# Refining a minibinder against a SixA family phosphatase

The starting design was a 73-residue minibinder with three helices and a C-terminal tail, set against a SixA phosphatase family protein from Gleimia hominis. All structures were modeled, so every effect on binding is a prediction, not a measurement.

Target sequence: MRVVLMRHGEANWGYHDLGRPLTTMGMQQAGFAARHIARYVTEPLLLTSPAARAQQSAQIIAVELGVEPIVMNEIYYGDEDDLCRLVTSFTDPQIVVVGHMPTVLAAAENLVTDEESHRVRAVGGAPATHWIIDRAPNSPTRSGTLVAAGAPTLS

Starting binder: MSRRDRRRFRRALRRFLAFLRRRAAAFLAGRPTREEARHFVARVARHIRFFLRHGPDALRYMFGRRDGRPPTD

Computed backbone of the complex, before any changes:
Amino acid sequence: MRVVLMRHGEANWGYHDLGRPLTTMGMQQAGFAARHIARYVTEPLLLTSPAARAQQSAQIIAVELGVEPIVMNEIYYGDEDDLCRLVTSFTDPQIVVVGHMPTVLAAAENLVTDEESHRVRAVGGAPATHWIIDRAPNSPTRSGTLVAAGAPTLS
Amino acid sequence: MSRRDRRRFRRALRRFLAFLRRRAAAFLAGRPTREEARHFVARVARHIRFFLRHGPDALRYMFGRRDGRPPTD
């Protein structure tokens, strides 16, 4: 199975965390990430945090891929172990998750082999950073391979 | 641990604590419910665990390569 973990794009300030939206730059970052992700998946299961910034990022991906995002509360409220359990609970061949730092990076580290984890960290965790990981279905954590990753460059 | 390493760690810790303080201040200004506060505490704990796991490199991962500005998570 192919798992994509993505941090949402840059978000605006706000008092109510769940409602904080993407900046204009954040929307551009998510667009760049969506086009990159589209090279590796074709009609994935698309999951998102309930946070506005994550849903907006997921919607940009949804338009690019022709799918509908599904809100999963545990992407916002859970930790990296919860996220790993979530993605490994599906049998879908391709899954895209839009979530938050540090959880998406920590989950990506936990899905790949120990030998691969340095490659995950080397990408960094800037807004809209994403990791594309292949793993065997029903395999344990720490068994996957990092196929690709990206972080949109700002000019 | 060298003198340079201790200085780097101290600077990273200071920046990390400043990040947490700013997030907490903004969160509290929103007058959160008890349930929201419980979830915020859990989110802070995840950030602390991440910093403990990666040390000063956690800031590079959290802030990215661009300007060191705290991420909006």
């Amino acid at each position: 199975m192919r798992v994509v973990l993505m941090r949402h794009g840059e978000a605006n300030w706000g008092y109510h965390d769940l409602g904080r939206p993407l900046t204009t730059m954040g929307m551009q970052q998510a667009g760049f990430a969506a086009r990159h992700i589209a090279r590796y998946v074709t009609e994935p299961l698309l999951l998102t945090s309930p946070a506005a910034r994550a849903q907006q990022s997921a919607q940009i991906i949804a338009v690019e891929l022709g799918v509908e995002p599904i809100v999963m509360n545990e992407i916002y409220y859970g930790d990296e172990d919860d996220l790993c359990r979530l993605v490994t609970s599906f049998t879908d061949p391709q899954i895209v998750v839009v979530g938050h730092m540090p959880t998406v990076l920590a989950a990506a580290e936990n899905l790949v082999t120990d030998e691969e984890s340095h490659r995950v960290r080397a990408v960094g965790g800037a807004p809209a950073t994403h990791w594309i990981i292949d793993r065997a279905p029903n395999s344990p954590t720490r068994s996957g391979t990092l196929v690709a990753a990206g972080a949109p460059t700002l000019s | 641990m060298s003198r340079r390493d201790r200085r780097r760690f101290r600077r990273a810790l200071r920046r990390f604590l400043a990040f947490l303080r700013r997030r907490a201040a903004a969160f509290l200004a929103g007058r959160p419910t008890r349930e929201e506060a419980r979830h915020f505490v859990a989110r802070v704990a995840r950030h602390i665990r991440f910093f403990l796991r990666h040390g000063p490199d956690a800031l590079r991962y959290m802030f990215g390569r661009r300007d060191g500005r705290p991420p909006t998570d």

Helix 2 supplied most of the interface. Its arginines formed salt bridges, R43 with target D17, R49 with target D79 and E80, and R53 with target E109, while R46 hydrogen-bonded to the target backbone from Y76 to G78. Binder H47 and F50 rested on target P102. Helix 1 lay against target W13 and Y15, and helix 3 against target L105 and R121.

## The tail and helix 3

The T72D variant was predicted to perform on par with its parent, the starting design. Threonine had made no lasting contact from the tail, and aspartate added only a backbone hydrogen bond with target R20. The mutation was not kept.

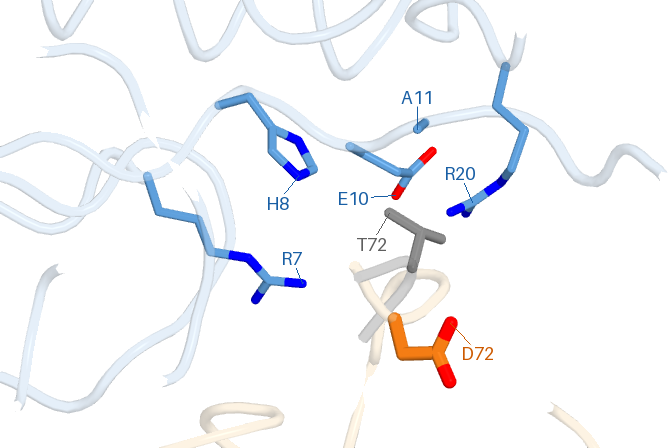
T72D, with the old side chain in gray, the new one in orange, and target R7, H8, E10, A11 and R20 in blue. Throughout, dashed lines are the polar contacts of just the one model drawn; a bond that most other predictions lack is treated as absent in the text.

D73E produced computed binding equivalent to the parent's and was set aside. Neither acidic residue engaged the target steadily from the tip of the tail.

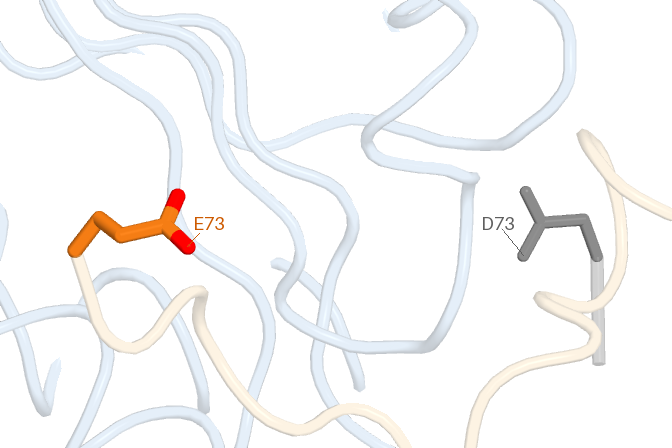
D73E, with the old binder laid onto the new pose and no target residue near enough to draw.

The Y61N form performed worse than the parent in the prediction. On helix 3, tyrosine had leaned against target L105 and R121 and shared a backbone hydrogen bond with target G125. Losing the ring's packing may explain the decline, but the variant could not be placed reliably. Tyrosine stayed.

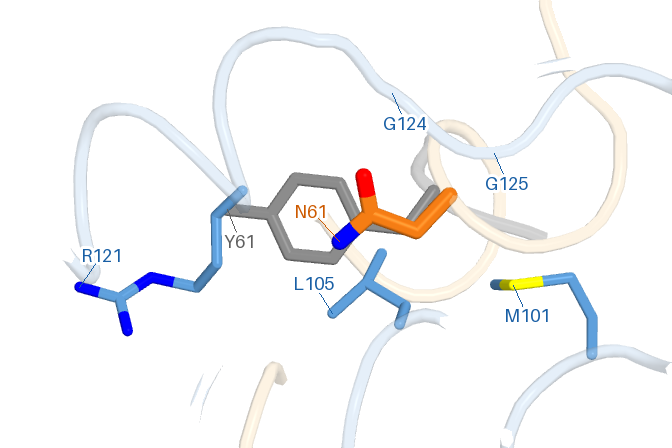
Y61N beside target M101, L105, R121, G124 and G125.

The T72H variant was predicted to match the parent. Histidine made a backbone hydrogen bond with target R20, as aspartate had, and binder M62 gained one with target R7. These bonds brought no evident advantage, and the parent stood.

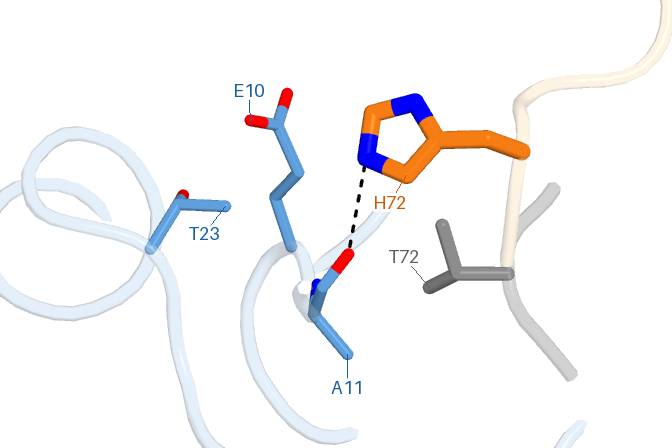
T72H near target E10, A11 and T23, with the old binder laid onto the new pose.

## The central helix and its neighbors

H47F produced far tighter predicted binding than the parent. Histidine had touched only target P102, whereas phenylalanine covered both M101 and P102. Binder F50, M62 and F63 also gained packing against target A106, P102 and R7, respectively, although Y61 left target L105. Methionine and proline offer a largely nonpolar surface, which probably suited a phenyl ring better than a polar imidazole. This variant became the parent.

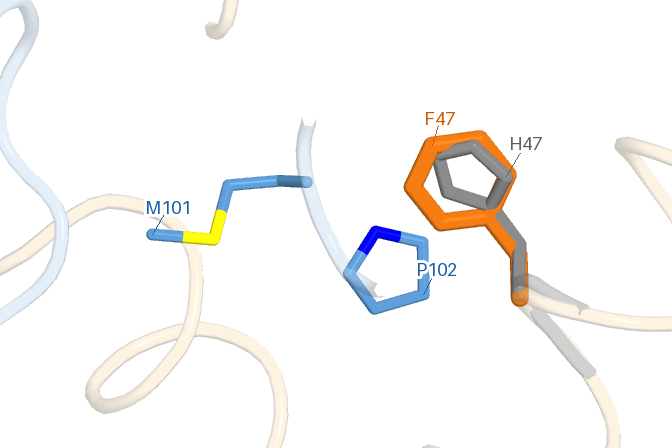
H47F against target M101 and P102.

The F47W form performed far worse than this parent in the model and was dropped. Tryptophan still reached target M101 and P102, but the neighboring contacts gained with phenylalanine disappeared, even as binder F50 met target M101 and Y61 returned to target L105. The larger ring seems to have disturbed the packing around it.

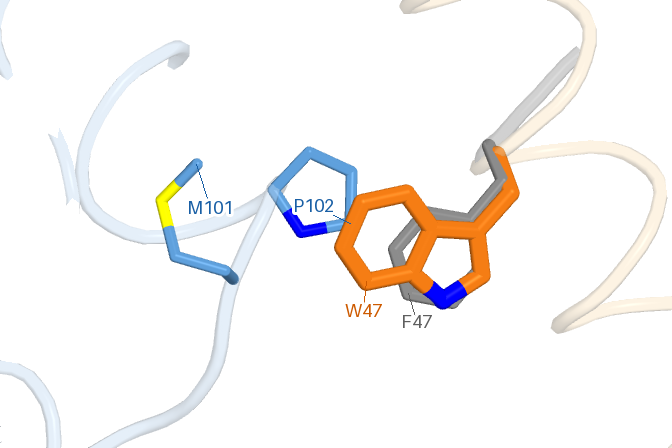
F47W against target M101 and P102.

The variant combining R53K and R69Q was predicted to perform on par with the parent and was not adopted. Binder R53 had bonded to target E109 and N110 while sitting near the positive target R142; lysine merely grazed E109. Lost attraction and relieved repulsion may have balanced. Binder position 69 had no stable contact before or after.

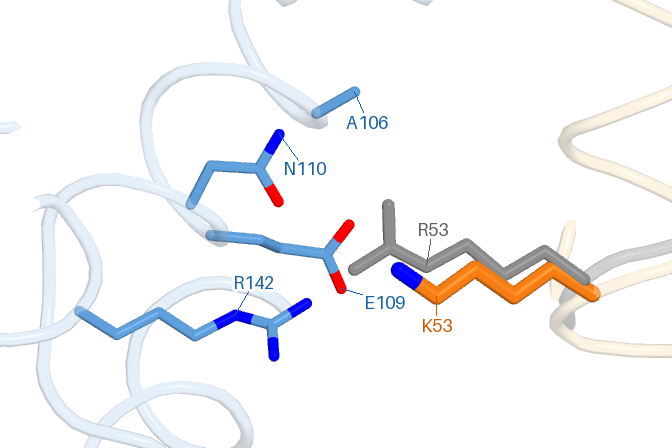
R53K among target A106, E109, N110 and R142.

Together, R23S and R43H produced far looser computed binding, and both were discarded. Binder R23 had been close to the like-charged target R20, and serine held no contact. R43 had formed a salt bridge with target D17 and a hydrogen bond with target Y76, whereas histidine only brushed target M101. Those lost bonds were the likelier cause, though the pair did not separate the two effects.

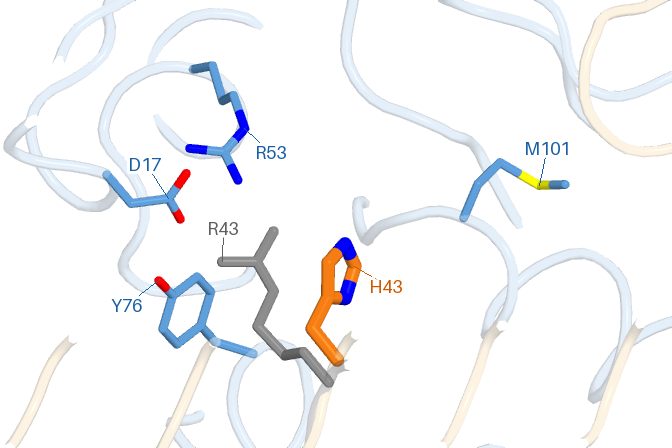
R43H with target D17, R53, Y76 and M101.

The F63S form was predicted to perform far worse than the parent. From helix 3, phenylalanine had lain against target R7 and M101, but serine scarcely reached target G125 and A126, and binder F50 lost target A106. A small polar side chain apparently could not replace the ring, so F63 remained.

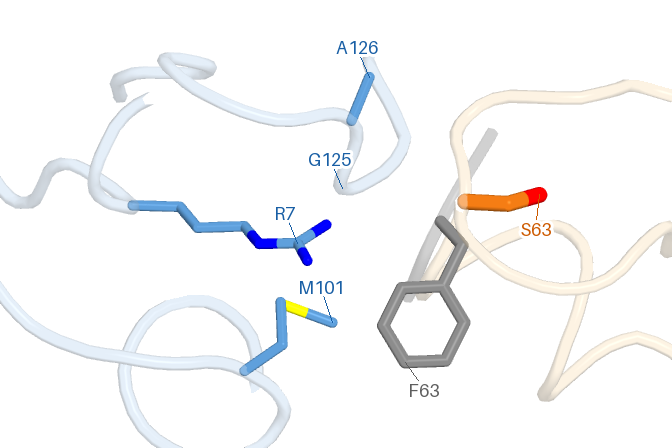
F63S with target R7, M101, G125 and A126.

## The charged contacts and the chain ends

The variant carrying R23L and T72D performed better than the parent in the prediction. Leucine made no steady contact but removed a positive charge near target R20. Binder T72, which by now had a backbone hydrogen bond with that arginine, gave way to an aspartate that formed a salt bridge with it, touched target W13 and made a backbone hydrogen bond with target R7. Binder F63 lost its packing. Better charge matching plausibly helped, but T72D alone had been neutral in the starting design, and neither mutation could take sole credit. Both were carried forward.

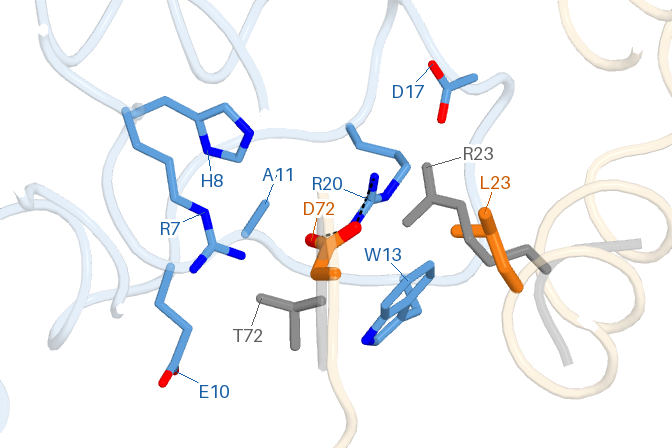
T72D and R23L with target R7, W13, D17, R20 and nearby residues.

R43Y with R69D produced far looser modeled binding than the new parent and was rejected. Two salt bridges vanished, from binder R43 to target D17 and from binder R69 to target E10. Tyrosine only skimmed target R53 and M101, and aspartate found no partner. Either loss could have contributed.

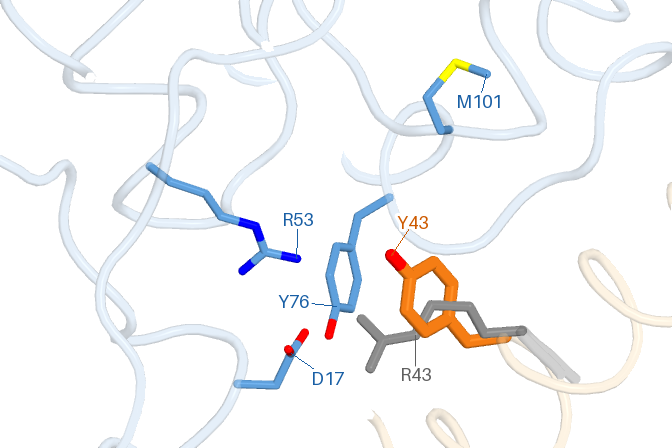
R43Y with target D17, R53, Y76 and M101.

The S2T form was predicted to perform on a par with the parent and was not retained. Neither serine nor threonine made a persistent target contact from the binder's N-terminus.

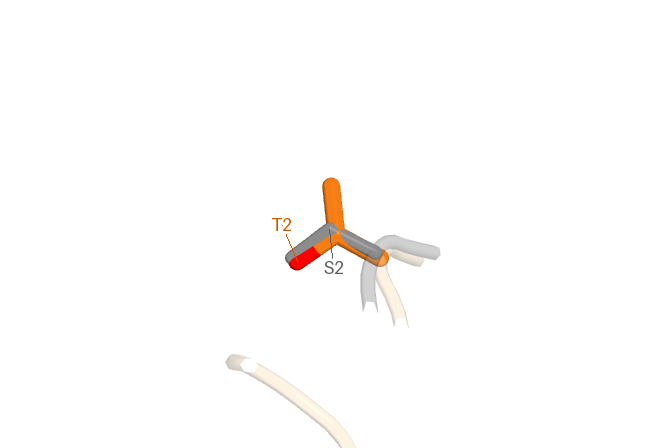
S2T, with the old binder laid onto the new pose and no target residue close enough to show.

The R43E variant performed far worse than the parent in the model, which gave it no dependable placement. Arginine had paired with target D17, so glutamate would presumably have turned attraction into repulsion. R43 was kept.

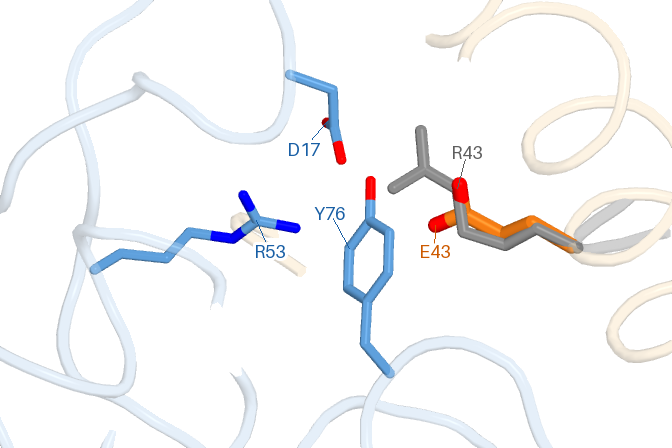
R43E with target D17, R53 and Y76.

D72S produced looser predicted binding than the parent. Serine made hydrogen bonds with target R7 and R20 and touched target E10, but lacked aspartate's salt bridge to R20 and its packing against target W13. In this parent those contacts seemed to matter, and aspartate stayed.

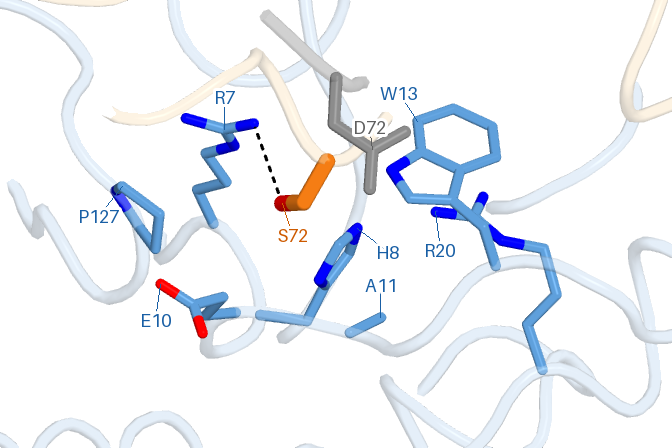
D72S with target R7, E10, W13, R20 and nearby residues.

The H54D form was predicted to perform far worse than the parent and was discarded. On helix 2, histidine had hydrogen-bonded to target E109 and rested against target R121. Aspartate kept only a glancing contact with R121, perhaps because it was shorter and was repelled by E109.

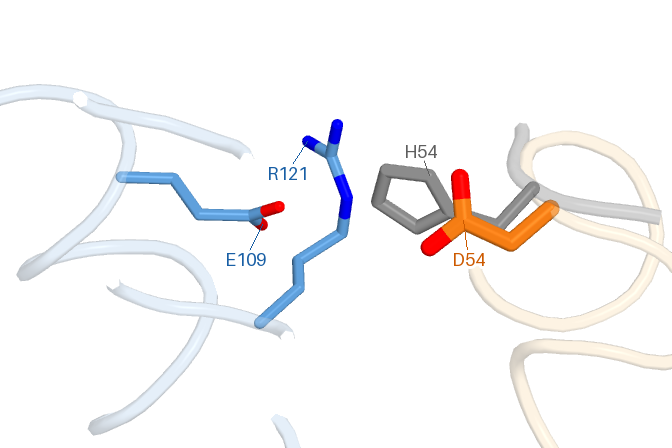
H54D beside target E109 and R121.

The variant pairing R46M with F47Y performed far worse in the prediction, leaving the parent unchanged. Binder R46 had hydrogen-bonded to the backbone of target Y76 and Y77, and F47 had covered target M101 and P102. Methionine's side chain cannot donate such bonds, and tyrosine would bring a hydroxyl to a nonpolar patch. With two mutations and no trustworthy pose, both explanations remained tentative.

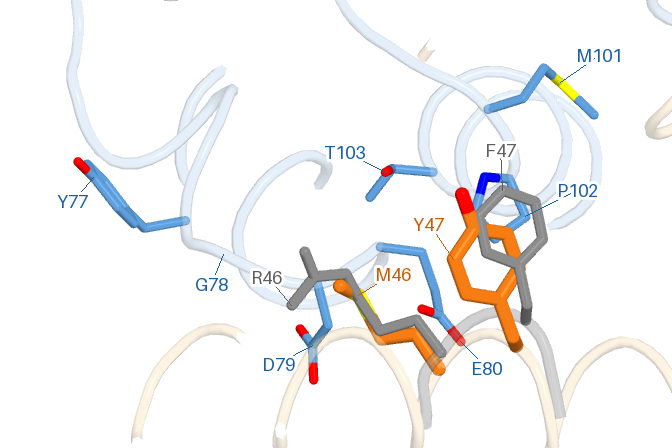
R46M and F47Y with target Y77 to E80 and M101 to T103.

R49S with D72E produced far looser computed binding, and neither was kept. Serine gave up the salt bridges from binder R49 to target D79 and E80. Glutamate preserved the charge at binder position 72, yet made only a backbone hydrogen bond with target R20 in place of aspartate's salt bridge and other contacts. The damage could have come from either site.

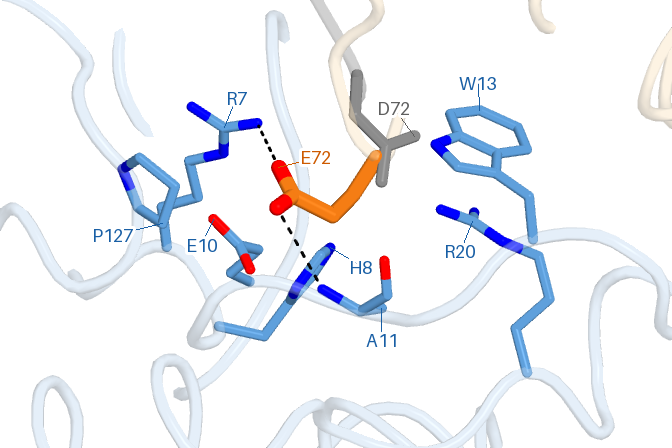
D72E with target R7, W13, R20 and nearby residues.

## Facing the target's W13 and D17

The R43N form was predicted to perform far worse than the parent and was dropped. Asparagine lost the salt bridge to target D17 and made no stable contact, while binder R46 and R49 also lost some of theirs. Since a neutral replacement fared badly too, the position appeared to depend on arginine's reach and positive charge.

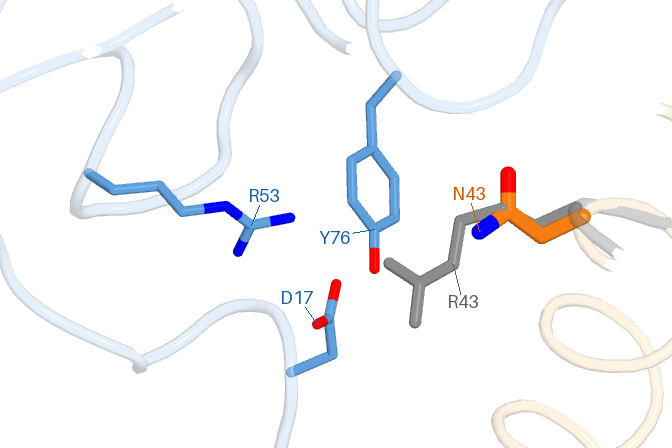
R43N with target D17, R53 and Y76.

The A26N variant performed better than the parent in the prediction and was adopted. On helix 1, alanine and asparagine both lay against target W13, so the local contacts did not explain the gain. Elsewhere, binder M62 formed a backbone hydrogen bond with target G125, and F63 regained target R7 and M101, suggesting a shift in how the binder was seated.

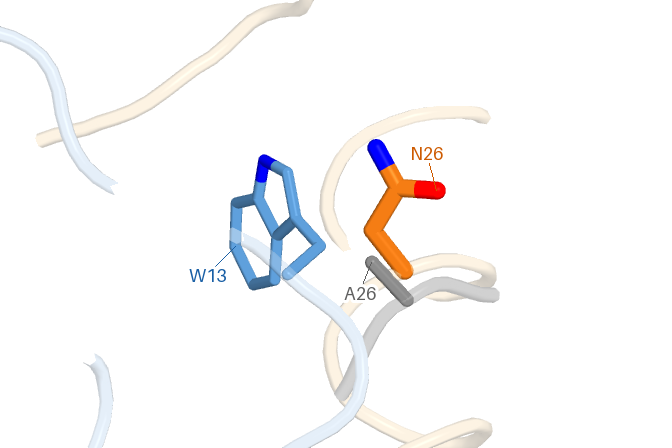
A26N beside target W13.

## The interface as a whole

The best design carried R23L, A26N, H47F and T72D. Its interface was modeled with confidence, and it was predicted to bind far better than the starting design.

Final binder: MSRRDRRRFRRALRRFLAFLRRLAANFLAGRPTREEARHFVARVARFIRFFLRHGPDALRYMFGRRDGRPPDD

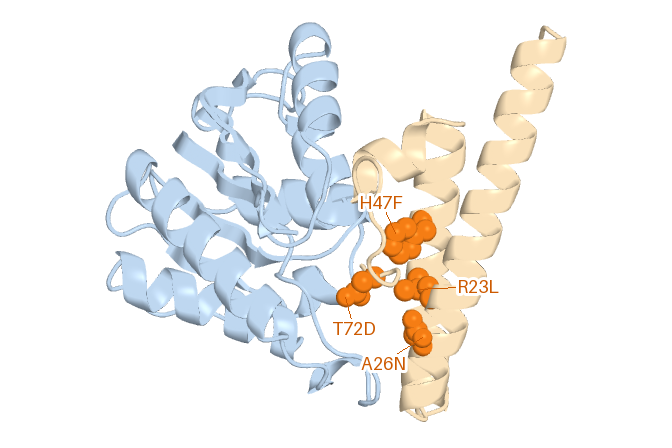
The final complex, with the target in pale blue, the binder in pale orange and the side chains that differ from the start as orange spheres.

The predictions favored a nonpolar center flanked by matched charges. At the center, target M101 and P102 were best served by phenylalanine at binder position 47, with F50 and M62 packed alongside. Polar histidine and bulky tryptophan both did much less well there. On helix 3, the aromatic Y61 and F63 were preferred to the small polar residues tried.

Around this center, the models favored arginine at binder position 43 for target D17, and histidine at 54 for target E109 and R121. Binder R46 and R49 held the target's Y77 to E80 stretch, although they were changed only in double mutants. Near target R20 and W13, the preferred combination was aspartate at binder position 72, leucine at 23 and asparagine at 26. Conservative mutations at binder positions 2 and 73 made little difference. The changes to avoid, by these predictions, were replacing R43, placing an acid opposite target D17 or E109, enlarging the ring at 47, and stripping Y61 or F63 from helix 3.